The starting design was a 72-residue helical minibinder that lay with its third helix against the rubrerythrin diiron-binding domain of a bacterial protein. All structures and binding effects described here were computed, and none is an experimental finding.

Target sequence: MENSMVTDQDKTLEALQIAIQMEIDGKEYYLKASQESSNELGKKLLKSLAAEEDIHRQKFEEIYETTRNKSAWPTTDFQPDGGKRLRTIFARTTEEMGSNIMAPATELEAVQTAMNMENKTHDFYKSQGGNAAYDAERDFYETLAAEEKEHHLVLLDYFEYLKDPAGWFVKTEHPSLDGG

Starting binder: MSPEKRAETDAILADMIRQLDAVRARKAAMSPAELAAEVDRLQRQLKALRQYAPEYDTESLVDFIYQLRRMR

Modelled complex:
Amino acid sequence: MENSMVTDQDKTLEALQIAIQMEIDGKEYYLKASQESSNELGKKLLKSLAAEEDIHRQKFEEIYETTRNKSAWPTTDFQPDGGKRLRTIFARTTEEMGSNIMAPATELEAVQTAMNMENKTHDFYKSQGGNAAYDAERDFYETLAAEEKEHHLVLLDYFEYLKDPAGWFVKTEHPSLDGG
Amino acid sequence: MSPEKRAETDAILADMIRQLDAVRARKAAMSPAELAAEVDRLQRQLKALRQYAPEYDTESLVDFIYQLRRMR
Repeated sequence: MENSMVTDQDKTLEALQIAIQMEIDGKEYYLKASQESSNELGKKLLKSLAAEEDIHRQKFEEIYETTRNKSAWPTTDFQPDGGKRLRTIFARTTEEMGSNIMAPATELEAVQTAMNMENKTHDFYKSQGGNAAYDAERDFYETLAAEEKEHHLVLLDYFEYLKDPAGWFVKTEHPSLDGG
Repeated sequence: MSPEKRAETDAILADMIRQLDAVRARKAAMSPAELAAEVDRLQRQLKALRQYAPEYDTESLVDFIYQLRRMR
């Protein structure tokens, strides 16, 4: 008979495999959504999100191989830009496009789905950081959780812009709905 | 870009960074209307700068203004 026992290394490797798959799925979603987007901002923003998900996948795969071989989470040099590229794409492209756009309901639905995906991914990484066995593991998951939070925030900005393009440019104090 | 245009552009950039830093430092004490007015003024300055010196890298100013507008 078999005695199945989950070690700390087994849990760490299992979480890394889940993370890798989530990043693959996210990249695929964003590439398809970019190709289907009705406007230049959607095409640029969603393609950039796909590229960031692919960088995350690559980092997780490198960590997986190192951890599997050495039983410890490596120190990484991953230094993301905190969402600067996504935000500058958004700001410049909305300025160029202005307020005379209309997005189909299917694109609004796709953005809502993306926001939900980012929330789930954020929650997973935040949980893994809270349960981390190593300091480097905690730091990496916290960095990724912050990245996914920024992905969600920029998608929310995009959703609000699509819903009310004219309102986006006149609401300087809060770009979200409800005037607040 | 001429040396004179570059010097003028550098001075404008430095002044905008100082203004943005000042707004950020007092953002929590500003009313929404005060913040909106300052951000809108700086956005107009950024637009003028980008038209005057389109070859200049203003991405950090764009991002700084964007983040000030985002109240979340």

The binder's Glu59, Ser60, Val62, Asp63 and Tyr66 followed a target helix running from Lys84 to Arg92. Farther along, the binder's Arg70 and Arg72 reached an acidic patch around the target's Asp157. Each step mutated the incumbent, meaning the best design so far, and was compared with it.

The first step was p.Glu59Leu, at a glutamate that hydrogen-bonded to the target's Thr88 and rested against it. Given this mutation, the model expected greatly diminished binding. No reliable pose emerged, perhaps because leucine offered neither a polar tip nor a negative charge to this basic stretch of the target.

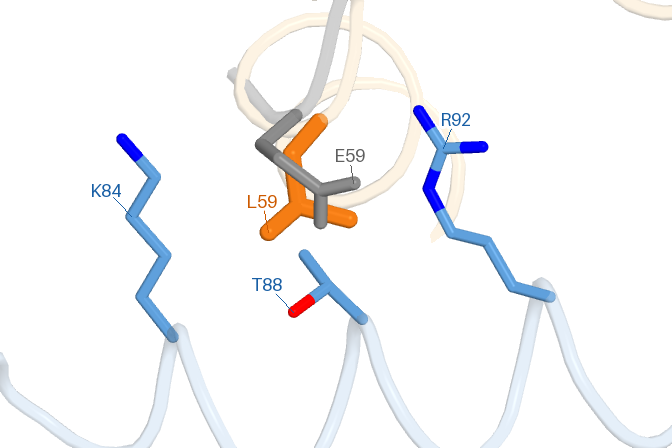
The p.Glu59Leu site by target Lys84, Thr88 and Arg92, with the old side chain gray, the new one orange and target residues blue. Throughout, dashed lines are the polar contacts of just the one model drawn; the text follows the consensus of the predictions, so the two can differ.

Next came p.Arg50Met in the second helix, where the arginine formed a salt bridge with the target's Glu95 but sat near the like-charged Arg92. Predicted binding was about as strong as in the incumbent. In a different pose, methionine lay against both residues, with a backbone hydrogen bond to Arg92. Losing an attraction and a repulsion together may have evened out, and the starting design stayed.

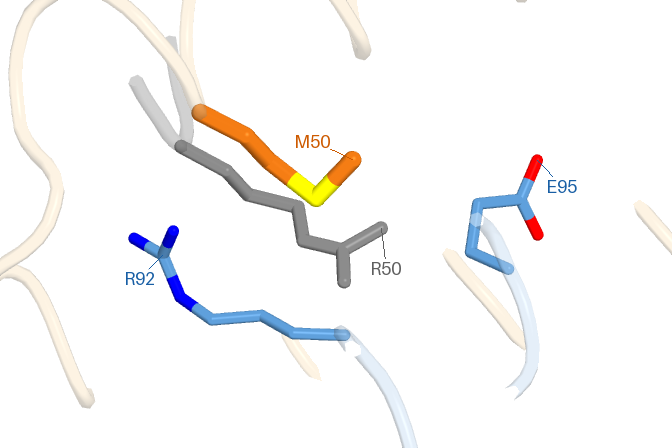
The p.Arg50Met site with target Arg92 and Glu95.

The mutation p.Ser60Asn replaced a serine that hydrogen-bonded to the target's Lys84. On the model's reading, it seemed to help binding. Asparagine kept that bond, and the binder's Tyr66 gained contact with the target's Trp168. The longer amide may have let the helix settle more comfortably. This variant became the incumbent.

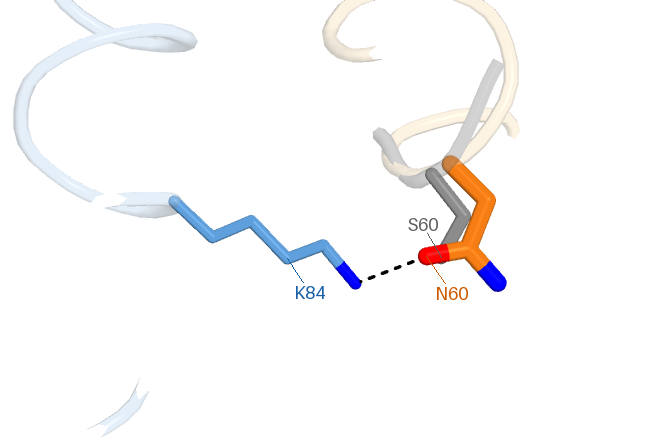
The p.Ser60Asn site with target Lys84.

With p.Arg70Met, the binder gave up an arginine that paired with the target's Glu150 and Asp157 and touched Leu153. This form was predicted to perform worse than the incumbent. The pose shifted, methionine met the target's Trp168 and Thr172, and Tyr66 lost its new contact. A neutral side chain apparently could not anchor the binder at the acidic patch.

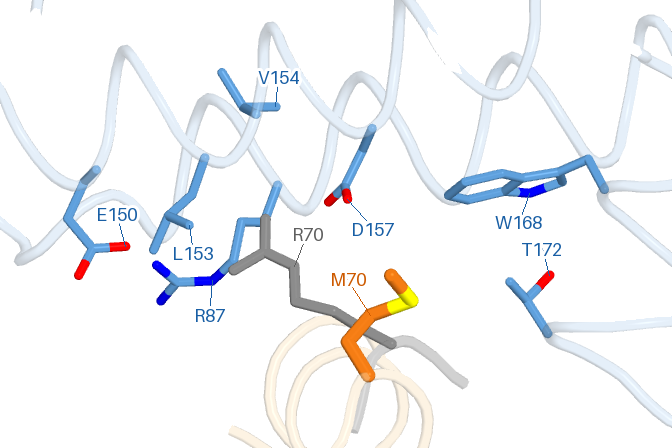
The p.Arg70Met site with target residues including Glu150, Asp157, Trp168 and Thr172.

The following step combined p.Ile12Gly and p.Asp63Glu. Ile12 had no lasting target contact, while Asp63 leaned on the target's Lys84 and formed a salt bridge with Arg87. Given the pair, the model expected sharply diminished binding. It could not place the binder reliably. Glycine may have destabilized the first helix, or glutamate may have been too long for the site.

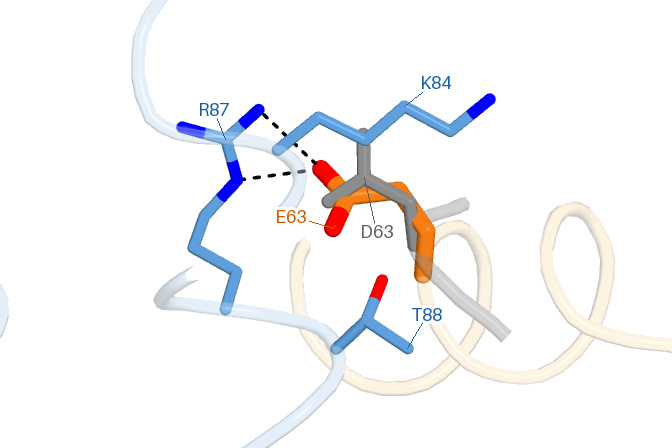
The p.Asp63Glu site with target Lys84, Arg87 and Thr88.

Then p.Arg50Lys and p.Arg69Glu came together. Arg50 still paired with the target's Glu95, and Arg69 lay against its Trp168. In this variant, the predicted association was weaker than in the incumbent, and the pose became uncertain. Arginine suits aromatic faces better than glutamate does, which made the charge reversal a plausible, though unisolated, cause.

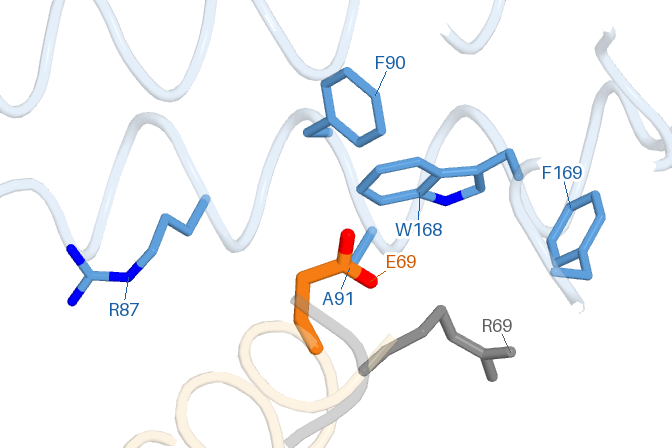
The p.Arg69Glu site with target residues including Trp168 and Phe169.

Another step paired p.Ala48Glu, at a position without steady target contact, with p.Val62Tyr, where valine touched the target's Thr88 and Arg92. In the model, the pair seemed to help binding greatly. Glu48 remained off the interface, but Tyr62 spread across the target's Thr88, Ala91, Arg92 and Glu95 and hydrogen-bonded to Glu95. The binder's Gln43 and Pro32 also gained contacts. A broad ring with a polar tip plausibly suited this surface, although neither mutation was made alone. Both were carried into the new incumbent.

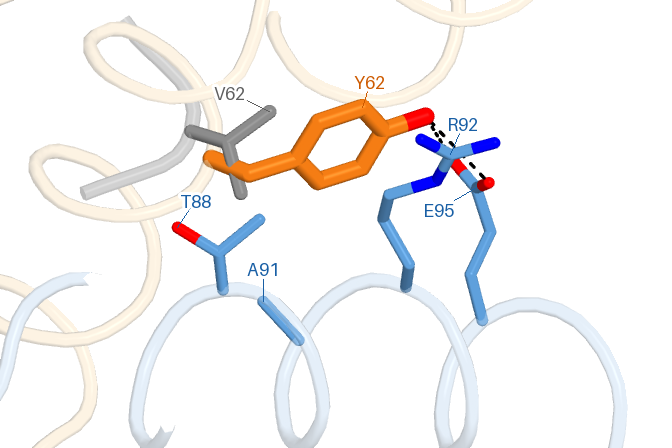
The p.Val62Tyr site with target Thr88, Ala91, Arg92 and Glu95.

The mutation p.Gln43Leu removed a glutamine that hydrogen-bonded to the backbone of the target's Ala91 and rested on Glu95. Against the target, this form was predicted to do worse than the incumbent. The binder shifted, leucine only grazed the target's Thr172, and the binder's Pro32 and Lys47 lost their contacts. A hydrophobic side chain may have fitted this polar edge poorly.

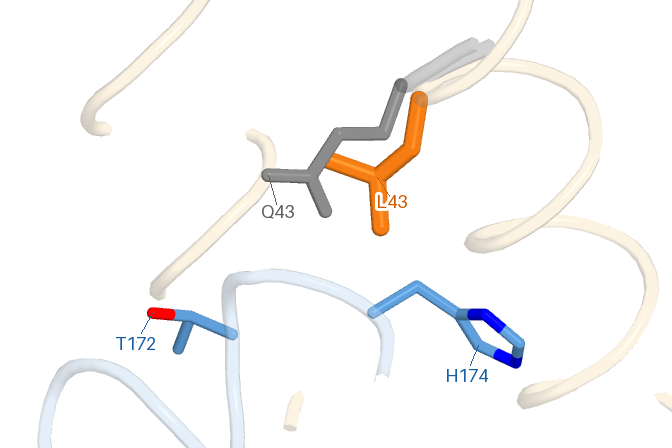
The p.Gln43Leu site with target Thr172 and His174.

Next was p.Gln67Leu, at a residue that merely brushed the target's Arg87. Given this mutation, the model expected much weaker binding. No dependable pose remained, and so light a contact did not explain so large a loss.

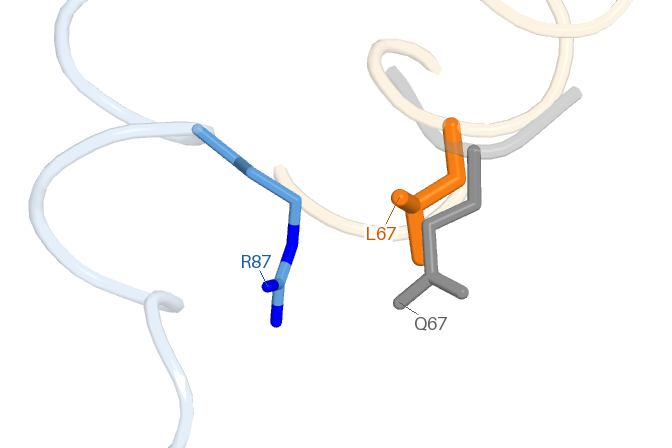
The p.Gln67Leu site with target Arg87.

The pair p.Tyr62Ile and p.Arg72Leu replaced the tyrosine spanning the target's Thr88 to Glu95 and a terminal arginine that by then only skimmed its Lys171. Here the modelled association was far weaker than in the incumbent. The binder adopted another pose, with Ile62 faintly touching the target's Glu150 and Leu153 and Leu72 making no steady contact. Losing the ring and its hydroxyl seemed the likelier cause.

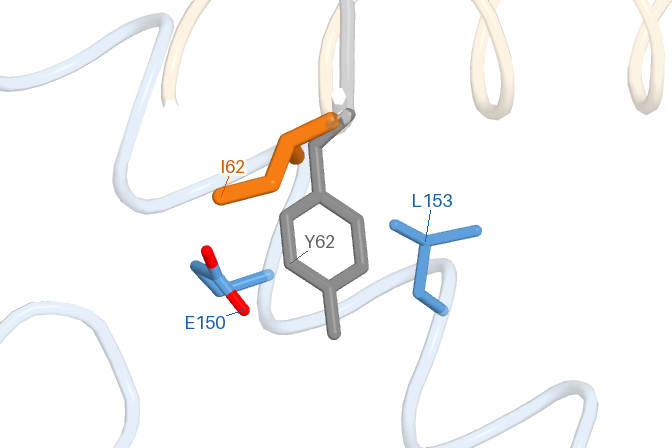
The p.Tyr62Ile site with target Glu150 and Leu153.

Then came p.Asp63Ile with p.Arg69Leu. Asp63 lay against the target's Lys84 and Arg87, forming a salt bridge with the latter, while Arg69 rested on Trp168 and Phe169. By prediction, the pair seemed to hurt binding badly. The model found no convincing placement. Putting a hydrophobic residue between two positive charges probably cost something, but the mutations could not be separated.

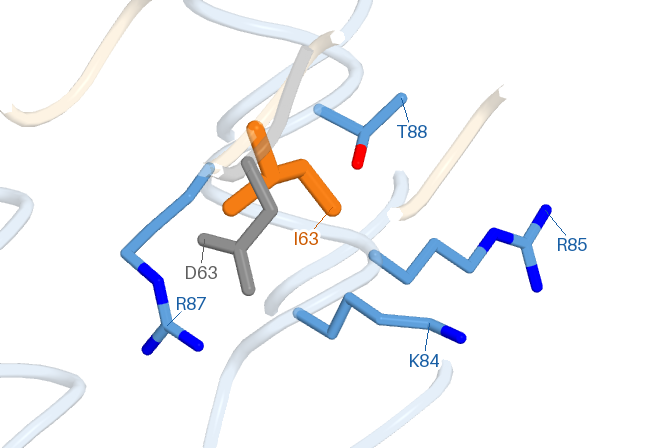
The p.Asp63Ile site with target Lys84, Arg85, Arg87 and Thr88.

The mutations p.Asn60Ser and p.Tyr62Val restored two starting residues, replacing the asparagine bonded to the target's Lys84 and the tyrosine bonded to Glu95. This form was predicted to perform far worse than the incumbent. Serine still reached Lys84, but in a shifted pose valine scarcely met the target's Ala91 and Arg92. Glu48 was still present, so it was evidently not enough by itself, which pointed toward Tyr62 as the main source of the earlier large gain.

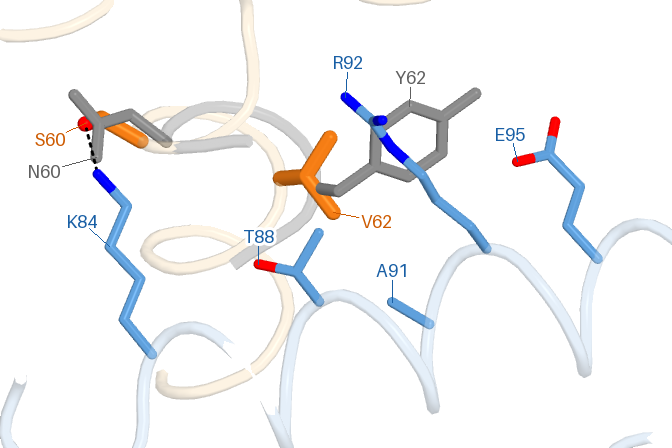
The p.Asn60Ser and p.Tyr62Val sites with target Lys84, Thr88, Ala91, Arg92 and Glu95.

The step p.Met71Leu changed a tail residue in marginal contact with the target's Lys171. Given this mutation, the model expected essentially unaltered binding. Leucine found no steady partner, the pose shifted, and the binder's Pro32 and Gln43 lost their contacts, while its Asp57 gained a salt bridge with the target's Arg92. These peripheral contacts appeared exchangeable, and the incumbent stayed.

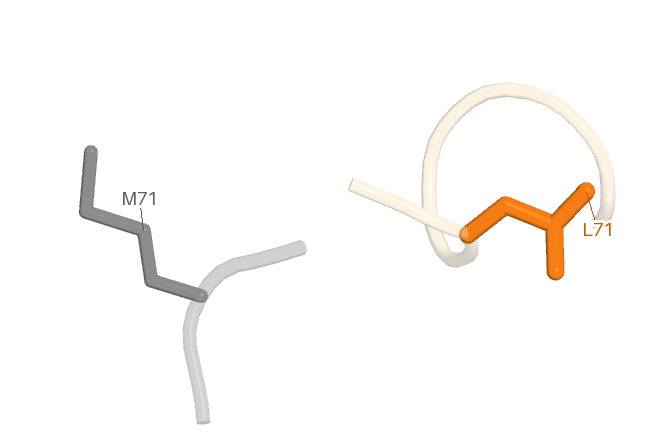
The p.Met71Leu site, with no target residue near enough to draw.

In the first helix, p.Ala29Ser altered a residue with no regular target contact. The variant's predicted binding was about as strong as the incumbent's, and it was not kept. Serine also stayed clear of the target. Gln43 again lost its contacts at no evident cost, so their loss alone probably did not explain the p.Gln43Leu result.

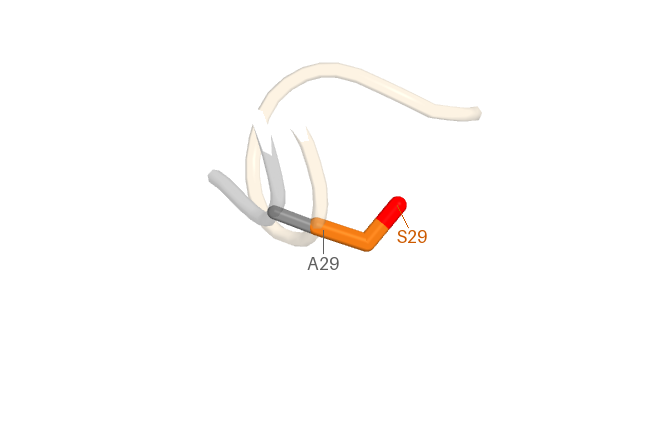
The p.Ala29Ser site, with no target residue in drawing range.

The combination p.Tyr62Trp and p.Asp63Trp changed the neighbors that engaged the target's Glu95 and Arg87, respectively. In the calculation, it seemed to damage binding severely. No trustworthy pose appeared. Two bulky rings may have crowded the target helix, besides removing a hydroxyl and a negative charge.

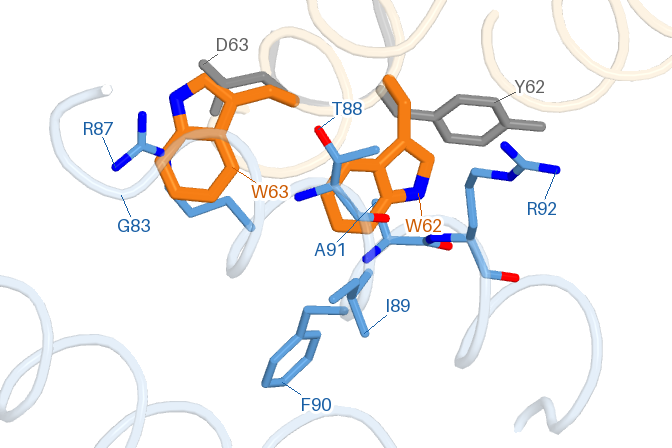
The p.Tyr62Trp and p.Asp63Trp sites with target residues including Arg87, Thr88, Ala91 and Arg92.

The mutation p.Glu59Leu then returned on the current incumbent, where Glu59 rested on the target's Thr88 and made a backbone hydrogen bond with it. This form was predicted to perform far worse. Again the pose was unresolved. Because leucine could in principle keep a backbone bond, the glutamate's charge or polarity seemed the more likely requirement.

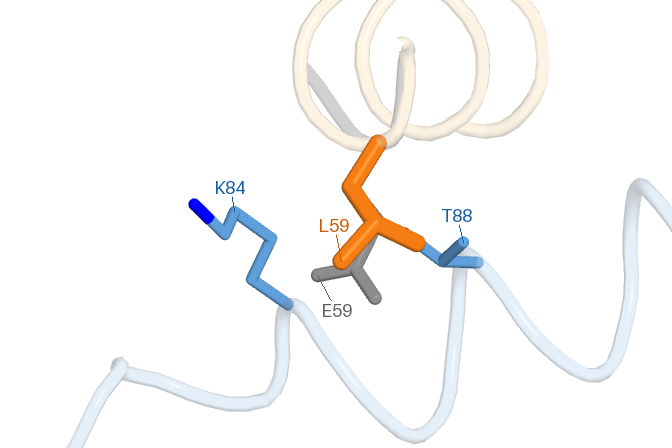
The p.Glu59Leu site with target Lys84 and Thr88.

Next, p.Glu59Gln and p.Tyr62Arg changed two residues that both touched the target's Thr88, the tyrosine also covering Ala91, Arg92 and Glu95. Given these mutations, the model expected greatly reduced binding. It offered no reliable arrangement. Removing a negative charge and adding a positive one near the target's Arg92 may have caused repulsion, though neither could be blamed alone.

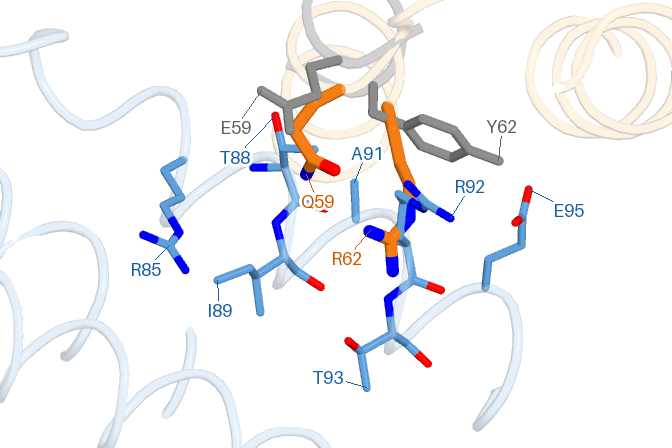
The p.Glu59Gln and p.Tyr62Arg sites with target residues including Thr88, Arg92 and Glu95.

The mutation p.Arg70His replaced the arginine that bridged the target's Glu150 and Asp157. In this variant, predicted binding was far weaker than in the incumbent, and no pose was convincing. Histidine, shorter and mostly uncharged, presumably failed to hold the two carboxylates, as methionine had.

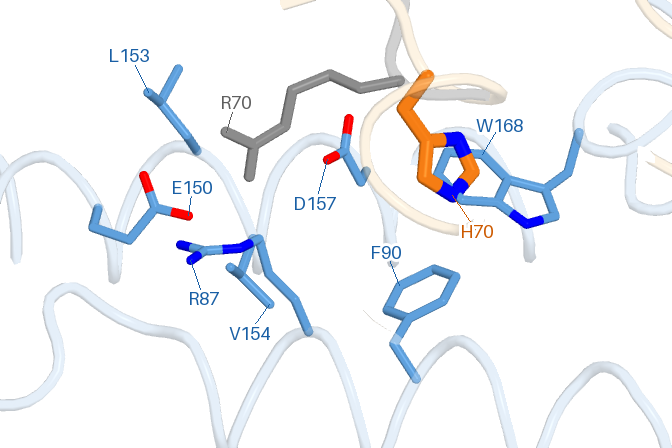
The p.Arg70His site with target residues including Glu150, Leu153 and Asp157.

The best design overall therefore carried p.Ala48Glu, p.Ser60Asn and p.Val62Tyr. It had a confidently modelled interface and was predicted to bind far better than the starting design.

Final binder: MSPEKRAETDAILADMIRQLDAVRARKAAMSPAELAAEVDRLQRQLKELRQYAPEYDTENLYDFIYQLRRMR

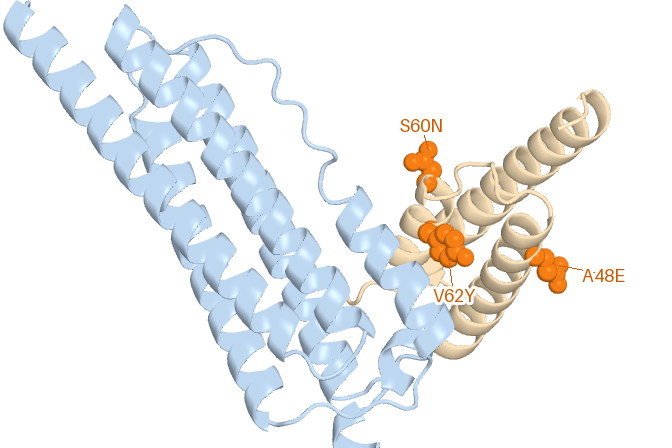
The whole final complex, with the target pale blue, the binder pale orange and side chains that differ from the start as orange spheres.

For this target, the predictions favored a third helix matched closely to the surface's charges. They favored glutamate at binder position 59 beside the target's Thr88, asparagine at 60 for Lys84, and arginine at 70 for Glu150 and Asp157. Tyrosine at 62, covering Ala91 and Arg92 and bonding to Glu95, came with the largest gain. Asp63 against Arg87 and Arg69 against Trp168 and Phe169 also looked worth keeping, although they, like position 62, were only changed in pairs. The binder's Tyr66, never mutated, linked the target's Arg87, Phe90, Asp157 and Trp168.

Binder positions 29, 50 and 71 each tolerated a substitution. The predictions argued against leucine at 43, 59 or 67, against giving up the charge at 70, and, more tentatively, against replacing Tyr62 or Asp63 with aliphatic or bulkier side chains.